# Fitting a nanobody to the helices and strands of a RelE/ParE toxin

A surface that mixes charged and hydrophobic side chains poses a double problem: a binder must bury the nonpolar groups without stranding nearby charges away from water. The site considered here, on a type II toxin-antitoxin system RelE/ParE family toxin from Acidobacteriota, is such a surface. The binder is a nanobody (VHH) of 122 residues, numbered sequentially along its chain and not by an antibody scheme.

Target sequence: MSKPVIPRVLAEDDLDRARDHYLATAGTDVAVDFLHDFEKAVTLISRFPETGSPKYGYEPSLAGIRFWPLKKFPFLIFYIETEHQIDVWRVMHSNMDITAGLHDPDSLP

Starting nanobody: QVQLQESGGGSVQAGGSLKLSCAASGRTSRIFDMGWFRQAPGQDREFVATISRVGLAKYADSVKGRFTISRDNAKNTGYLQMNSLKPEDTAVYYCAASVGMFVTSVEQYAYWGQGTQVTVSS

Computed backbone of the complex, before any changes:
Amino acid sequence: MSKPVIPRVLAEDDLDRARDHYLATAGTDVAVDFLHDFEKAVTLISRFPETGSPKYGYEPSLAGIRFWPLKKFPFLIFYIETEHQIDVWRVMHSNMDITAGLHDPDSLP
Amino acid sequence: QVQLQESGGGSVQAGGSLKLSCAASGRTSRIFDMGWFRQAPGQDREFVATISRVGLAKYADSVKGRFTISRDNAKNTGYLQMNSLKPEDTAVYYCAASVGMFVTSVEQYAYWGQGTQVTVSS
Repeated sequence: MSKPVIPRVLAEDDLDRARDHYLATAGTDVAVDFLHDFEKAVTLISRFPETGSPKYGYEPSLAGIRFWPLKKFPFLIFYIETEHQIDVWRVMHSNMDITAGLHDPDSLP
Repeated sequence: QVQLQESGGGSVQAGGSLKLSCAASGRTSRIFDMGWFRQAPGQDREFVATISRVGLAKYADSVKGRFTISRDNAKNTGYLQMNSLKPEDTAVYYCAASVGMFVTSVEQYAYWGQGTQVTVSS
């Protein structure tokens, strides 16, 4: 069976902000579409975690990190596979400064 | 440790309605999905509905349009409104919770209530 995909607190906050952004700027239907697009990506990550891009994993502190772009919305899911689970670290808009925002959530106060 | 307590089960005539509640206590901040499953005698536990922390709901085909899942994150409580009930909806209904996202299979839920009986008479 595929590993559980578990969001870290920062990823939950990212998701809340993105949903609320679309709700406020584009309405309920678009916010729901965003959540469906996110759900589909999470399902694929759960089944094929090695398929995501390792582009930012060259730094030692980010070893093993991958990202998965949403299909319909300009967001990237940053995740790392561990022995027992897949941790989603961040859900970031593709235009953001990725390296500035990409840190182990558990290493921050 | 998460503890789940169902309420609201009972007997009703076909076509009637019931609302189930599931109160979560303990380390509830780690729950992403809350779900409802049901088990009729001699059957495996089957998925009924799930709702994520962010509000995305999913339903089994057999209940779409009749059942509505909701949750109140501030109260750590999930709800299942069951309308247009049929005799085939008779089962023990279980509340479940997961720290994983968007899960629908029984084995992906780590926390379970004790169940509440729903009986729908012809």

The target's helices present Glu12, Asp16, Arg19, His36 and Glu39 among the hydrophobic Leu15, Leu35, Phe38 and Val42. Its strands contribute Val5, Ile6, Pro7 and Val88, and Ser2 to Pro4 lie in an N-terminal loop. The nanobody initially meets the helices with CDR2, while CDR3 spans strand and helix and Phe32 of CDR1 rests on the target's Pro7 and Leu15.

All structures and effects on binding described here are a model's predictions, not measurements. Each mutant is built from and compared with the template, the best design up to that point. Substitutions always refer to the nanobody.

## CDR1 and CDR2 beside the acidic residues

For p.Asp33Asn, the predicted outcome is a gain of affinity. Neither side chain at this CDR1 position makes a steady contact with the target, so the contacts do not explain the gain. Removing a negative charge may suit a site rich in carboxylates, or the effect may lie within the nanobody itself. Asn33 enters the template.

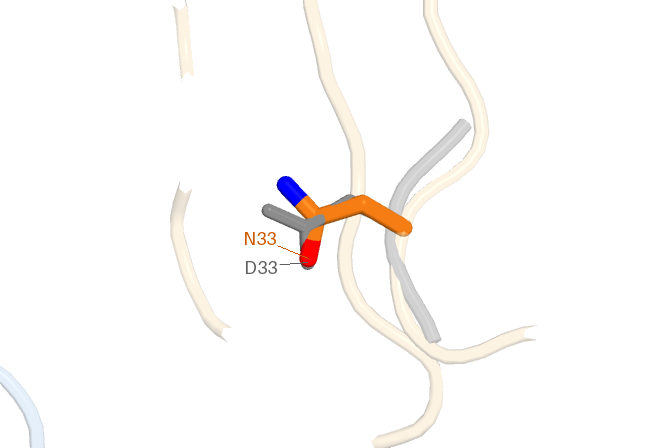
The p.Asp33Asn substitution, with the old side chain gray and the new one orange; target residues, blue in these close-ups, are too distant to appear here. Here and below, any dashes link polar atoms that lie close in one sampled model; the text counts only contacts that most of the models share.

Benchmarked against the template, p.Arg53Lys ranks higher for predicted binding. In CDR2, Arg53 lies against the target's Glu12 and forms salt bridges with Glu12 and Asp16, whereas lysine keeps only the bridge to Glu12. The improvement therefore does not come from added contacts. Possibly the slimmer side chain delivers the positive charge with less crowding. Lys53 is carried forward.

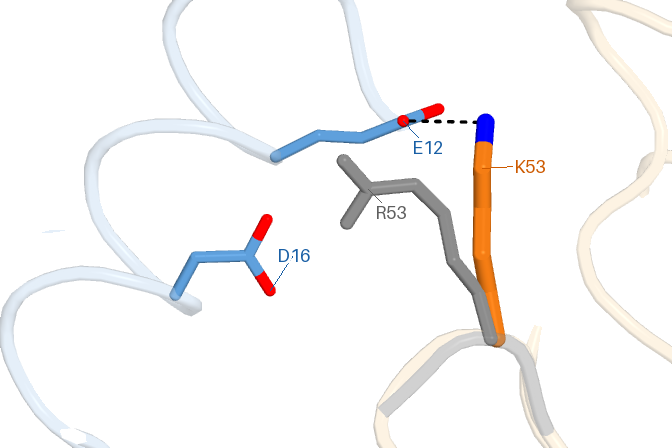
The p.Arg53Lys substitution beside target residues Glu12 and Asp16.

## CDR3 across strand and helix

The substitution p.Val99Pro seems not to matter for modelled binding. Valine and proline both rest against the target's Ile6, suggesting that either compact, nonpolar side chain serves at this CDR3 position. The template keeps Val99.

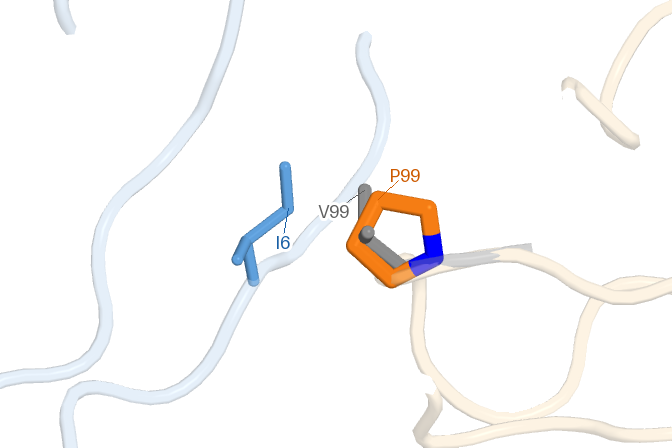
The p.Val99Pro substitution beside the target's Ile6.

Once p.Arg30Tyr + p.Val54Asn + p.Phe102His are in the sequence, affinity is expected to be far lower. The nanobody adopts a different pose. Tyr30 in CDR1, replacing an arginine with no steady partner, packs against the target's Glu12, Leu15 and Leu35 and hydrogen-bonds to Asp16 and to the backbone of Glu12 and Asp16.

Meanwhile, position 54 gives up the target's Leu15, Leu35 and Arg19, and position 102 gives up Phe38, Glu39 and Val42. Making these hydrophobic positions polar plausibly costs more than the tyrosine returns, although the substitutions cannot be judged separately. None is retained.

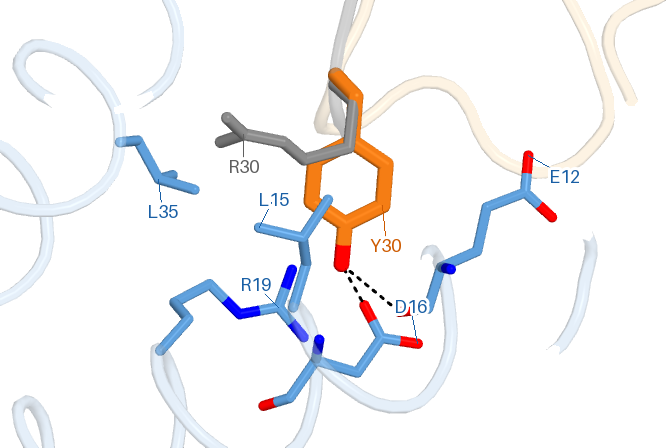
The p.Arg30Tyr substitution near target residues Glu12, Leu15, Asp16 and Leu35, with the old binder laid onto the new pose.

For p.Gly100Leu, the prediction is a large loss of affinity. Gly100 in CDR3 only grazes the target's Pro4, Val5 and Ile6. Leucine packs against Pro4 and Ile6, and the nanobody's Phe32 gains a contact with Glu12, but the neighboring Met101 loses the target's Val88. A bulky side chain here probably displaces the loop, so that filling one gap opens another. Gly100 stays.

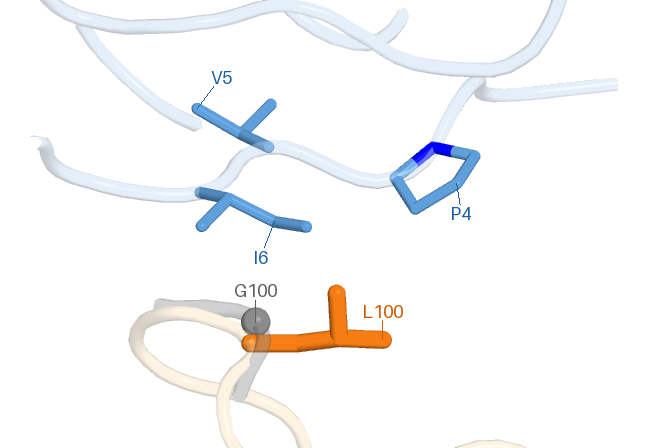
The p.Gly100Leu substitution beside target residues Pro4, Val5 and Ile6.

Against the template, p.Asn33Thr ranks about equally for predicted binding. Threonine, like asparagine, has no steady target partner, and a new contact between the nanobody's Phe32 and the target's Glu12 brings no evident benefit. The similar standing of these neutral residues fits the idea that the earlier gain comes from removing aspartate. Asn33 remains.

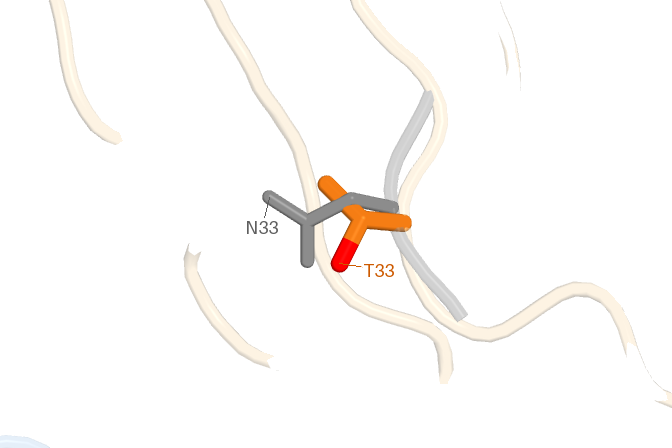
The p.Asn33Thr substitution, with no target residue near enough to be drawn.

The substitution p.Phe102Met seems to hurt modelled binding severely. Phe102 in CDR3 lies against the target's Phe38, Glu39 and Val42, and methionine keeps the latter pair but misses Phe38. The nanobody's Val99 also loses Ile6 and its Met101 loses Val88, although Phe32 gains Glu12. A rigid, nonpolar ring appears to seat the whole loop in a way that a flexible chain does not. The template keeps phenylalanine.

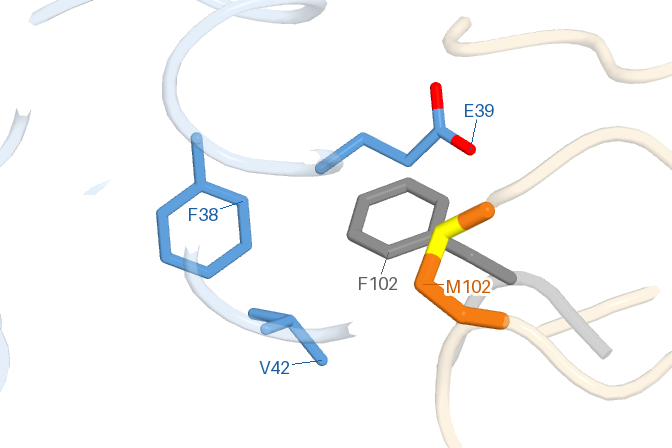
The p.Phe102Met substitution beside target residues Phe38, Glu39 and Val42.

With p.Arg30Asn + p.Gly100Asn + p.Phe102Tyr in place, affinity is expected to be far lower. Position 30 still has no steady partner, while Asn100 touches the target's Pro4 and hydrogen-bonds to the backbone of Val5. Tyr102 leaves the phenylalanine's site for the target's Thr43 and Ser46, and the nanobody's Met101 loses Val42. CDR3 thus appears to slip from its hydrophobic seat, though no single substitution can be blamed. The mutant is set aside.

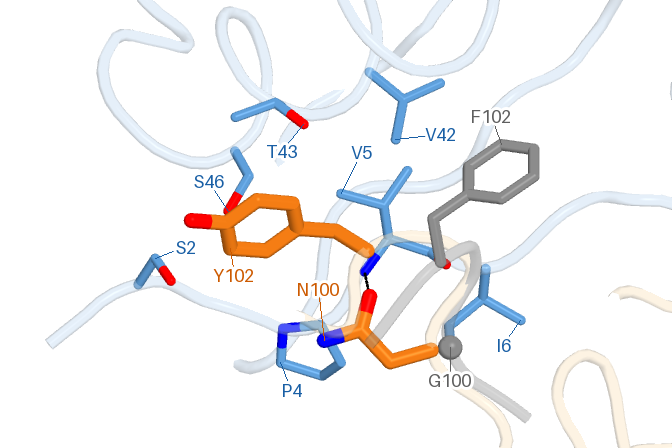
The p.Phe102Tyr and p.Gly100Asn substitutions with target residues including Pro4, Val5, Val42, Thr43 and Ser46.

## The helical face and the neighboring strand

For p.Lys53Leu, the predicted outcome is a large loss of affinity. The salt bridge to the target's Glu12 disappears and the pose changes, leaving Leu53 against Leu35 and His36 with a backbone hydrogen bond to Glu39. Since both arginine and lysine pair with Glu12, a positive charge here probably helps to align CDR2 on the helices. Lys53 is kept.

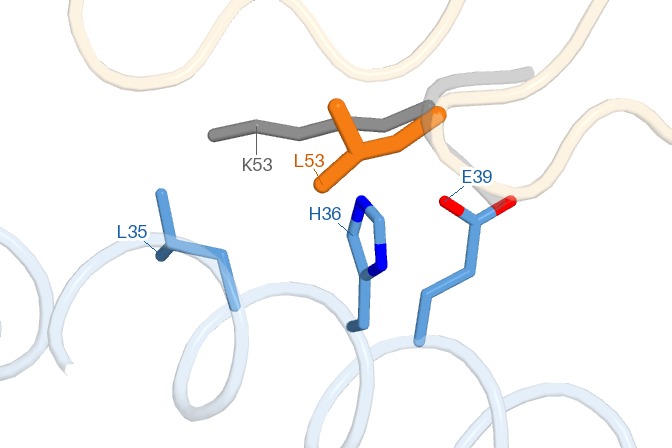
The p.Lys53Leu substitution near target residues Leu35, His36 and Glu39, with the old binder laid onto the new pose.

Benchmarked against the template, p.Phe32Tyr ranks far lower for predicted binding. Either ring at this CDR1 position rests on the target's Pro7, but in the mutant the nanobody's Met101 loses both Val42 and Val88. The added hydroxyl may be hard to accommodate in these nonpolar surroundings, with the disturbance passing to CDR3. Phe32 stays.

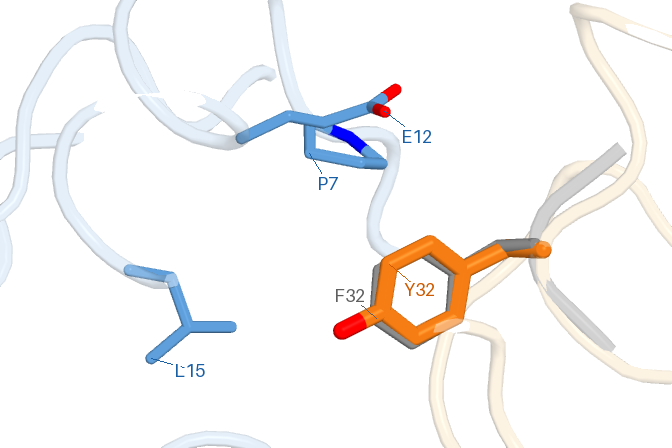
The p.Phe32Tyr substitution with target residues Pro7, Glu12 and Leu15.

The substitution p.Leu56Arg seems to hurt modelled binding greatly. Leu56 in CDR2 covers the target's Leu35, His36 and Glu39. Arginine still lies against His36 and Glu39, adding a hydrogen bond to the first and a salt bridge to the second, but abandons Leu35. Exposed polar interactions compete with water and may not repay lost hydrophobic burial, especially as the nanobody's Lys58 already pairs with Glu39. Leucine is retained.

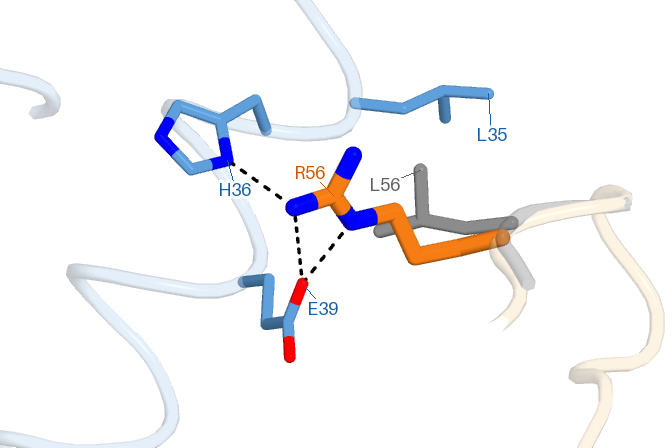
The p.Leu56Arg substitution beside target residues Leu35, His36 and Glu39.

Once p.Gly100Ser is in the sequence, affinity is expected to be lower. Where glycine makes only glancing contact, serine touches the target's Pro4 and hydrogen-bonds to the backbone of Val5. However, the nanobody's Met101 loses Val42, and its Phe102 exchanges Phe38 and Glu39 for Val5, Thr43 and Ser46. The resemblance to the Asn100 mutant suggests that a hydrogen bond from this position pulls CDR3 out of register. The template is unchanged.

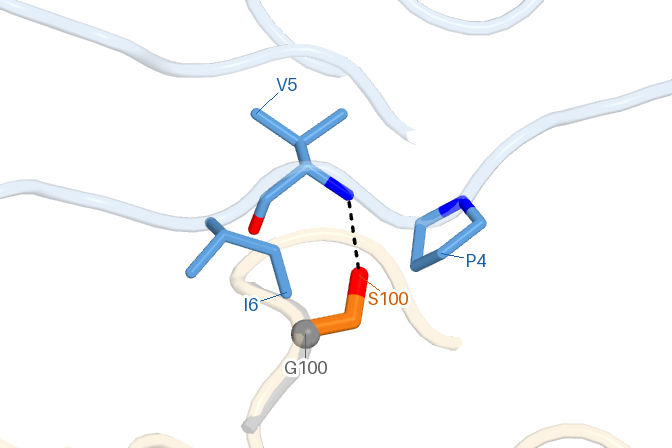
The p.Gly100Ser substitution beside target residues Pro4, Val5 and Ile6.

For p.Lys53Gly + p.Leu56Phe + p.Phe102Ile, the prediction is a large loss of affinity. The model cannot place this mutant reliably, so no new contacts can be described. It removes the charge facing the target's Glu12, enlarges the side chain over Leu35 and takes away the ring against Phe38. Any of these could contribute, and none is adopted.

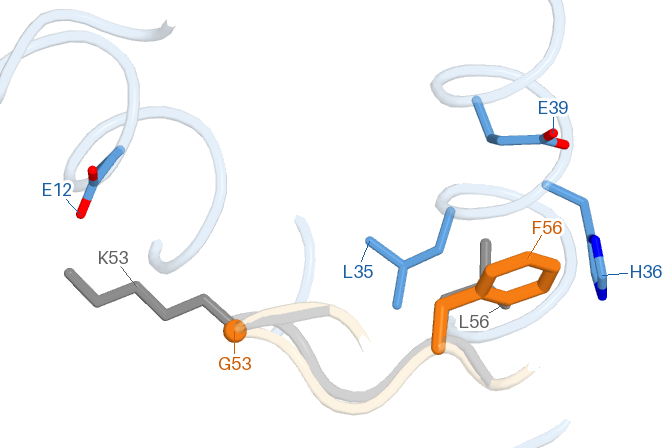
The p.Leu56Phe and p.Lys53Gly substitutions near target residues Glu12, Leu35, His36 and Glu39, with the mutant laid onto the template's pose.

Compared with the template, p.Val54Ile ranks lower for predicted binding. Isoleucine preserves this CDR2 position's packing against the target's Leu15 and Leu35, but the backbone hydrogen bond to Arg19 is lost. The extra carbon may be slightly too much for a space that valine already fills. Val54 remains.

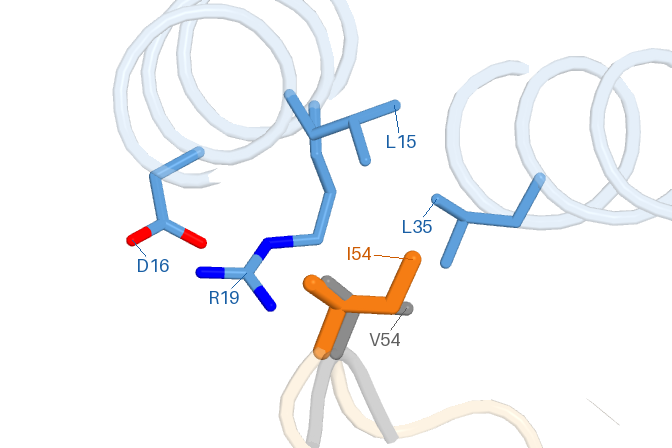
The p.Val54Ile substitution with target residues Leu15, Asp16, Arg19 and Leu35.

## CDR3 and the N-terminal segment

The combination p.Arg30Asn + p.Val99Met + p.Phe102Met seems to hurt modelled binding severely. Asn30, like arginine, finds no steady partner. Met99 merely brushes the target's Val5, Ile6 and Pro7 where valine packs on Ile6, and Met102 again holds Glu39 and Val42 without Phe38. The nanobody's Phe32 gains Glu12. Because p.Phe102Met alone gives a large predicted loss, it could account for this result, leaving the other substitutions unresolved. The template stands.

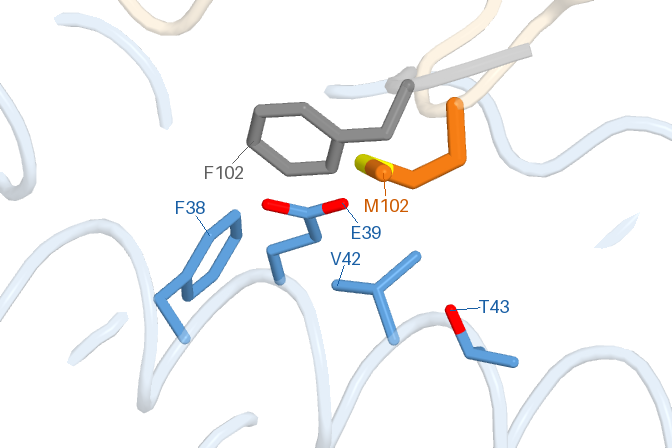
The p.Phe102Met substitution with target residues Phe38, Glu39, Val42 and Thr43.

With p.Arg30Phe + p.Lys53Ala + p.Met101Tyr in the sequence, affinity is expected to be far lower. No trustworthy pose emerges. In the template, Arg30 has no steady contact and Lys53 pairs with the target's Glu12. Met101 forms a backbone-to-backbone hydrogen bond with Val5 and reaches among Val5, Pro7, Phe38, Val42 and Val88. A rigid tyrosine may not fit that hydrophobic recess, but the simultaneous loss of the lysine prevents a firm conclusion. The mutant is dropped.

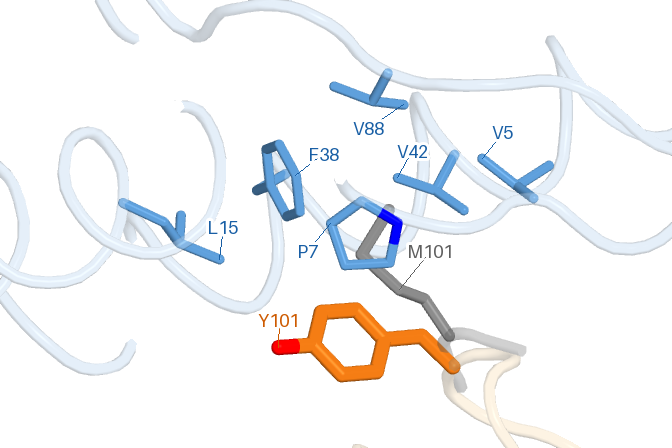
The p.Met101Tyr substitution among target residues Val5, Pro7, Phe38, Val42 and Val88, with the mutant laid onto the template's pose.

For p.Gly100Ala + p.Gln108Phe + p.Ala110Asp, the predicted outcome is a gain of affinity. All lie in CDR3. Ala100 rests on the target's Pro4, presumably without the bulk of leucine or the hydrogen-bonding pull of serine. Phe108 packs against Ser2 and Pro4, whereas glutamine has no steady partner, and position 110 remains without one.

The wider coverage of the N-terminal loop is a plausible source of the gain, but no substitution is isolated. The nanobody's Val54 loses its backbone hydrogen bond to Arg19, so that bond appears dispensable and may not fully explain the Ile54 result. All three substitutions enter the template.

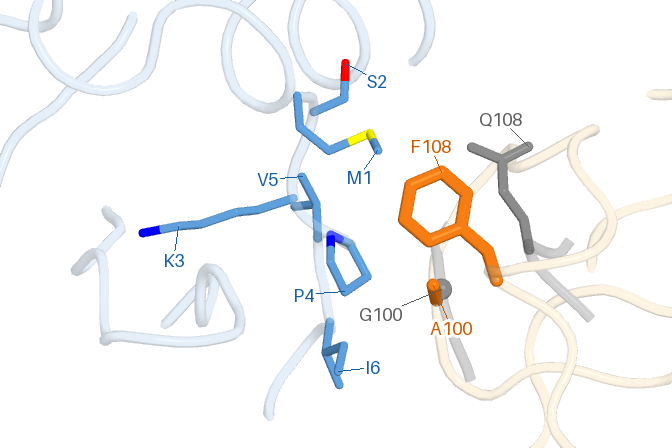
The p.Gly100Ala and p.Gln108Phe substitutions beside the target's N-terminal residues Met1 to Ile6.

Benchmarked against this new template, p.Val99Pro ranks about equally for predicted binding. Proline again preserves the contact with the target's Ile6. The nanobody's Phe32 gains Glu12 and its Val54 recovers the hydrogen bond to Arg19, with no evident net benefit. Val99 is kept.

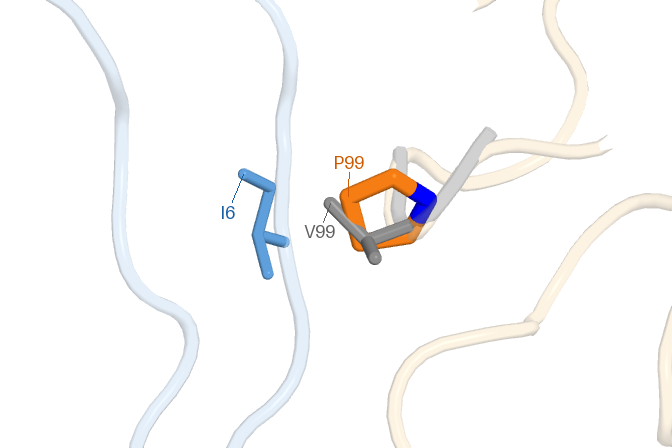
The p.Val99Pro substitution beside the target's Ile6.

## What the target asks of a binder

The best design overall carries p.Asp33Asn + p.Arg53Lys + p.Gly100Ala + p.Gln108Phe + p.Ala110Asp. It ranks far above the starting nanobody for predicted binding, and its interface is modelled with confidence.

Final nanobody: QVQLQESGGGSVQAGGSLKLSCAASGRTSRIFNMGWFRQAPGQDREFVATISKVGLAKYADSVKGRFTISRDNAKNTGYLQMNSLKPEDTAVYYCAASVAMFVTSVEFYDYWGQGTQVTVSS

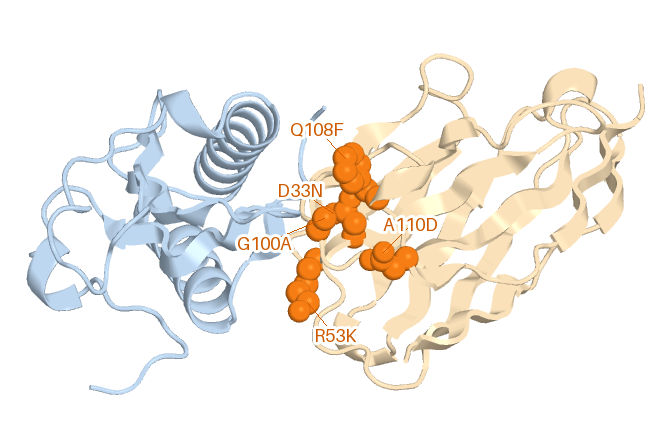
The final complex, with the target pale blue, the nanobody pale orange and the side chains that differ from the start shown as orange spheres.

The predictions favor a hydrophobic center in which the nanobody's Met101 reaches the target's Pro7, Phe38, Val42 and Val88 while pairing with the backbone of Val5. Around it, they favor phenylalanine at binder position 102 against Phe38 and at 32 against Pro7, with valine at 54 and leucine at 56 covering Leu15 and Leu35. Lys53 supplies a positive charge for the target's Glu12, and Lys58, never varied, does so for Glu39.

Toward the edges, the predictions favor a neutral residue at binder position 33 and accept valine or proline at 99. Alanine at 100 and phenylalanine at 108 cover the target's Pro4, though they are supported only as a set with Asp110. The predictions disfavor bulky or hydrogen-bonding side chains at 100, a hydroxyl on the ring at 32, extra bulk at 54, loss of the charge at 53 or the ring at 102, and new polar contacts bought at the expense of hydrophobic packing.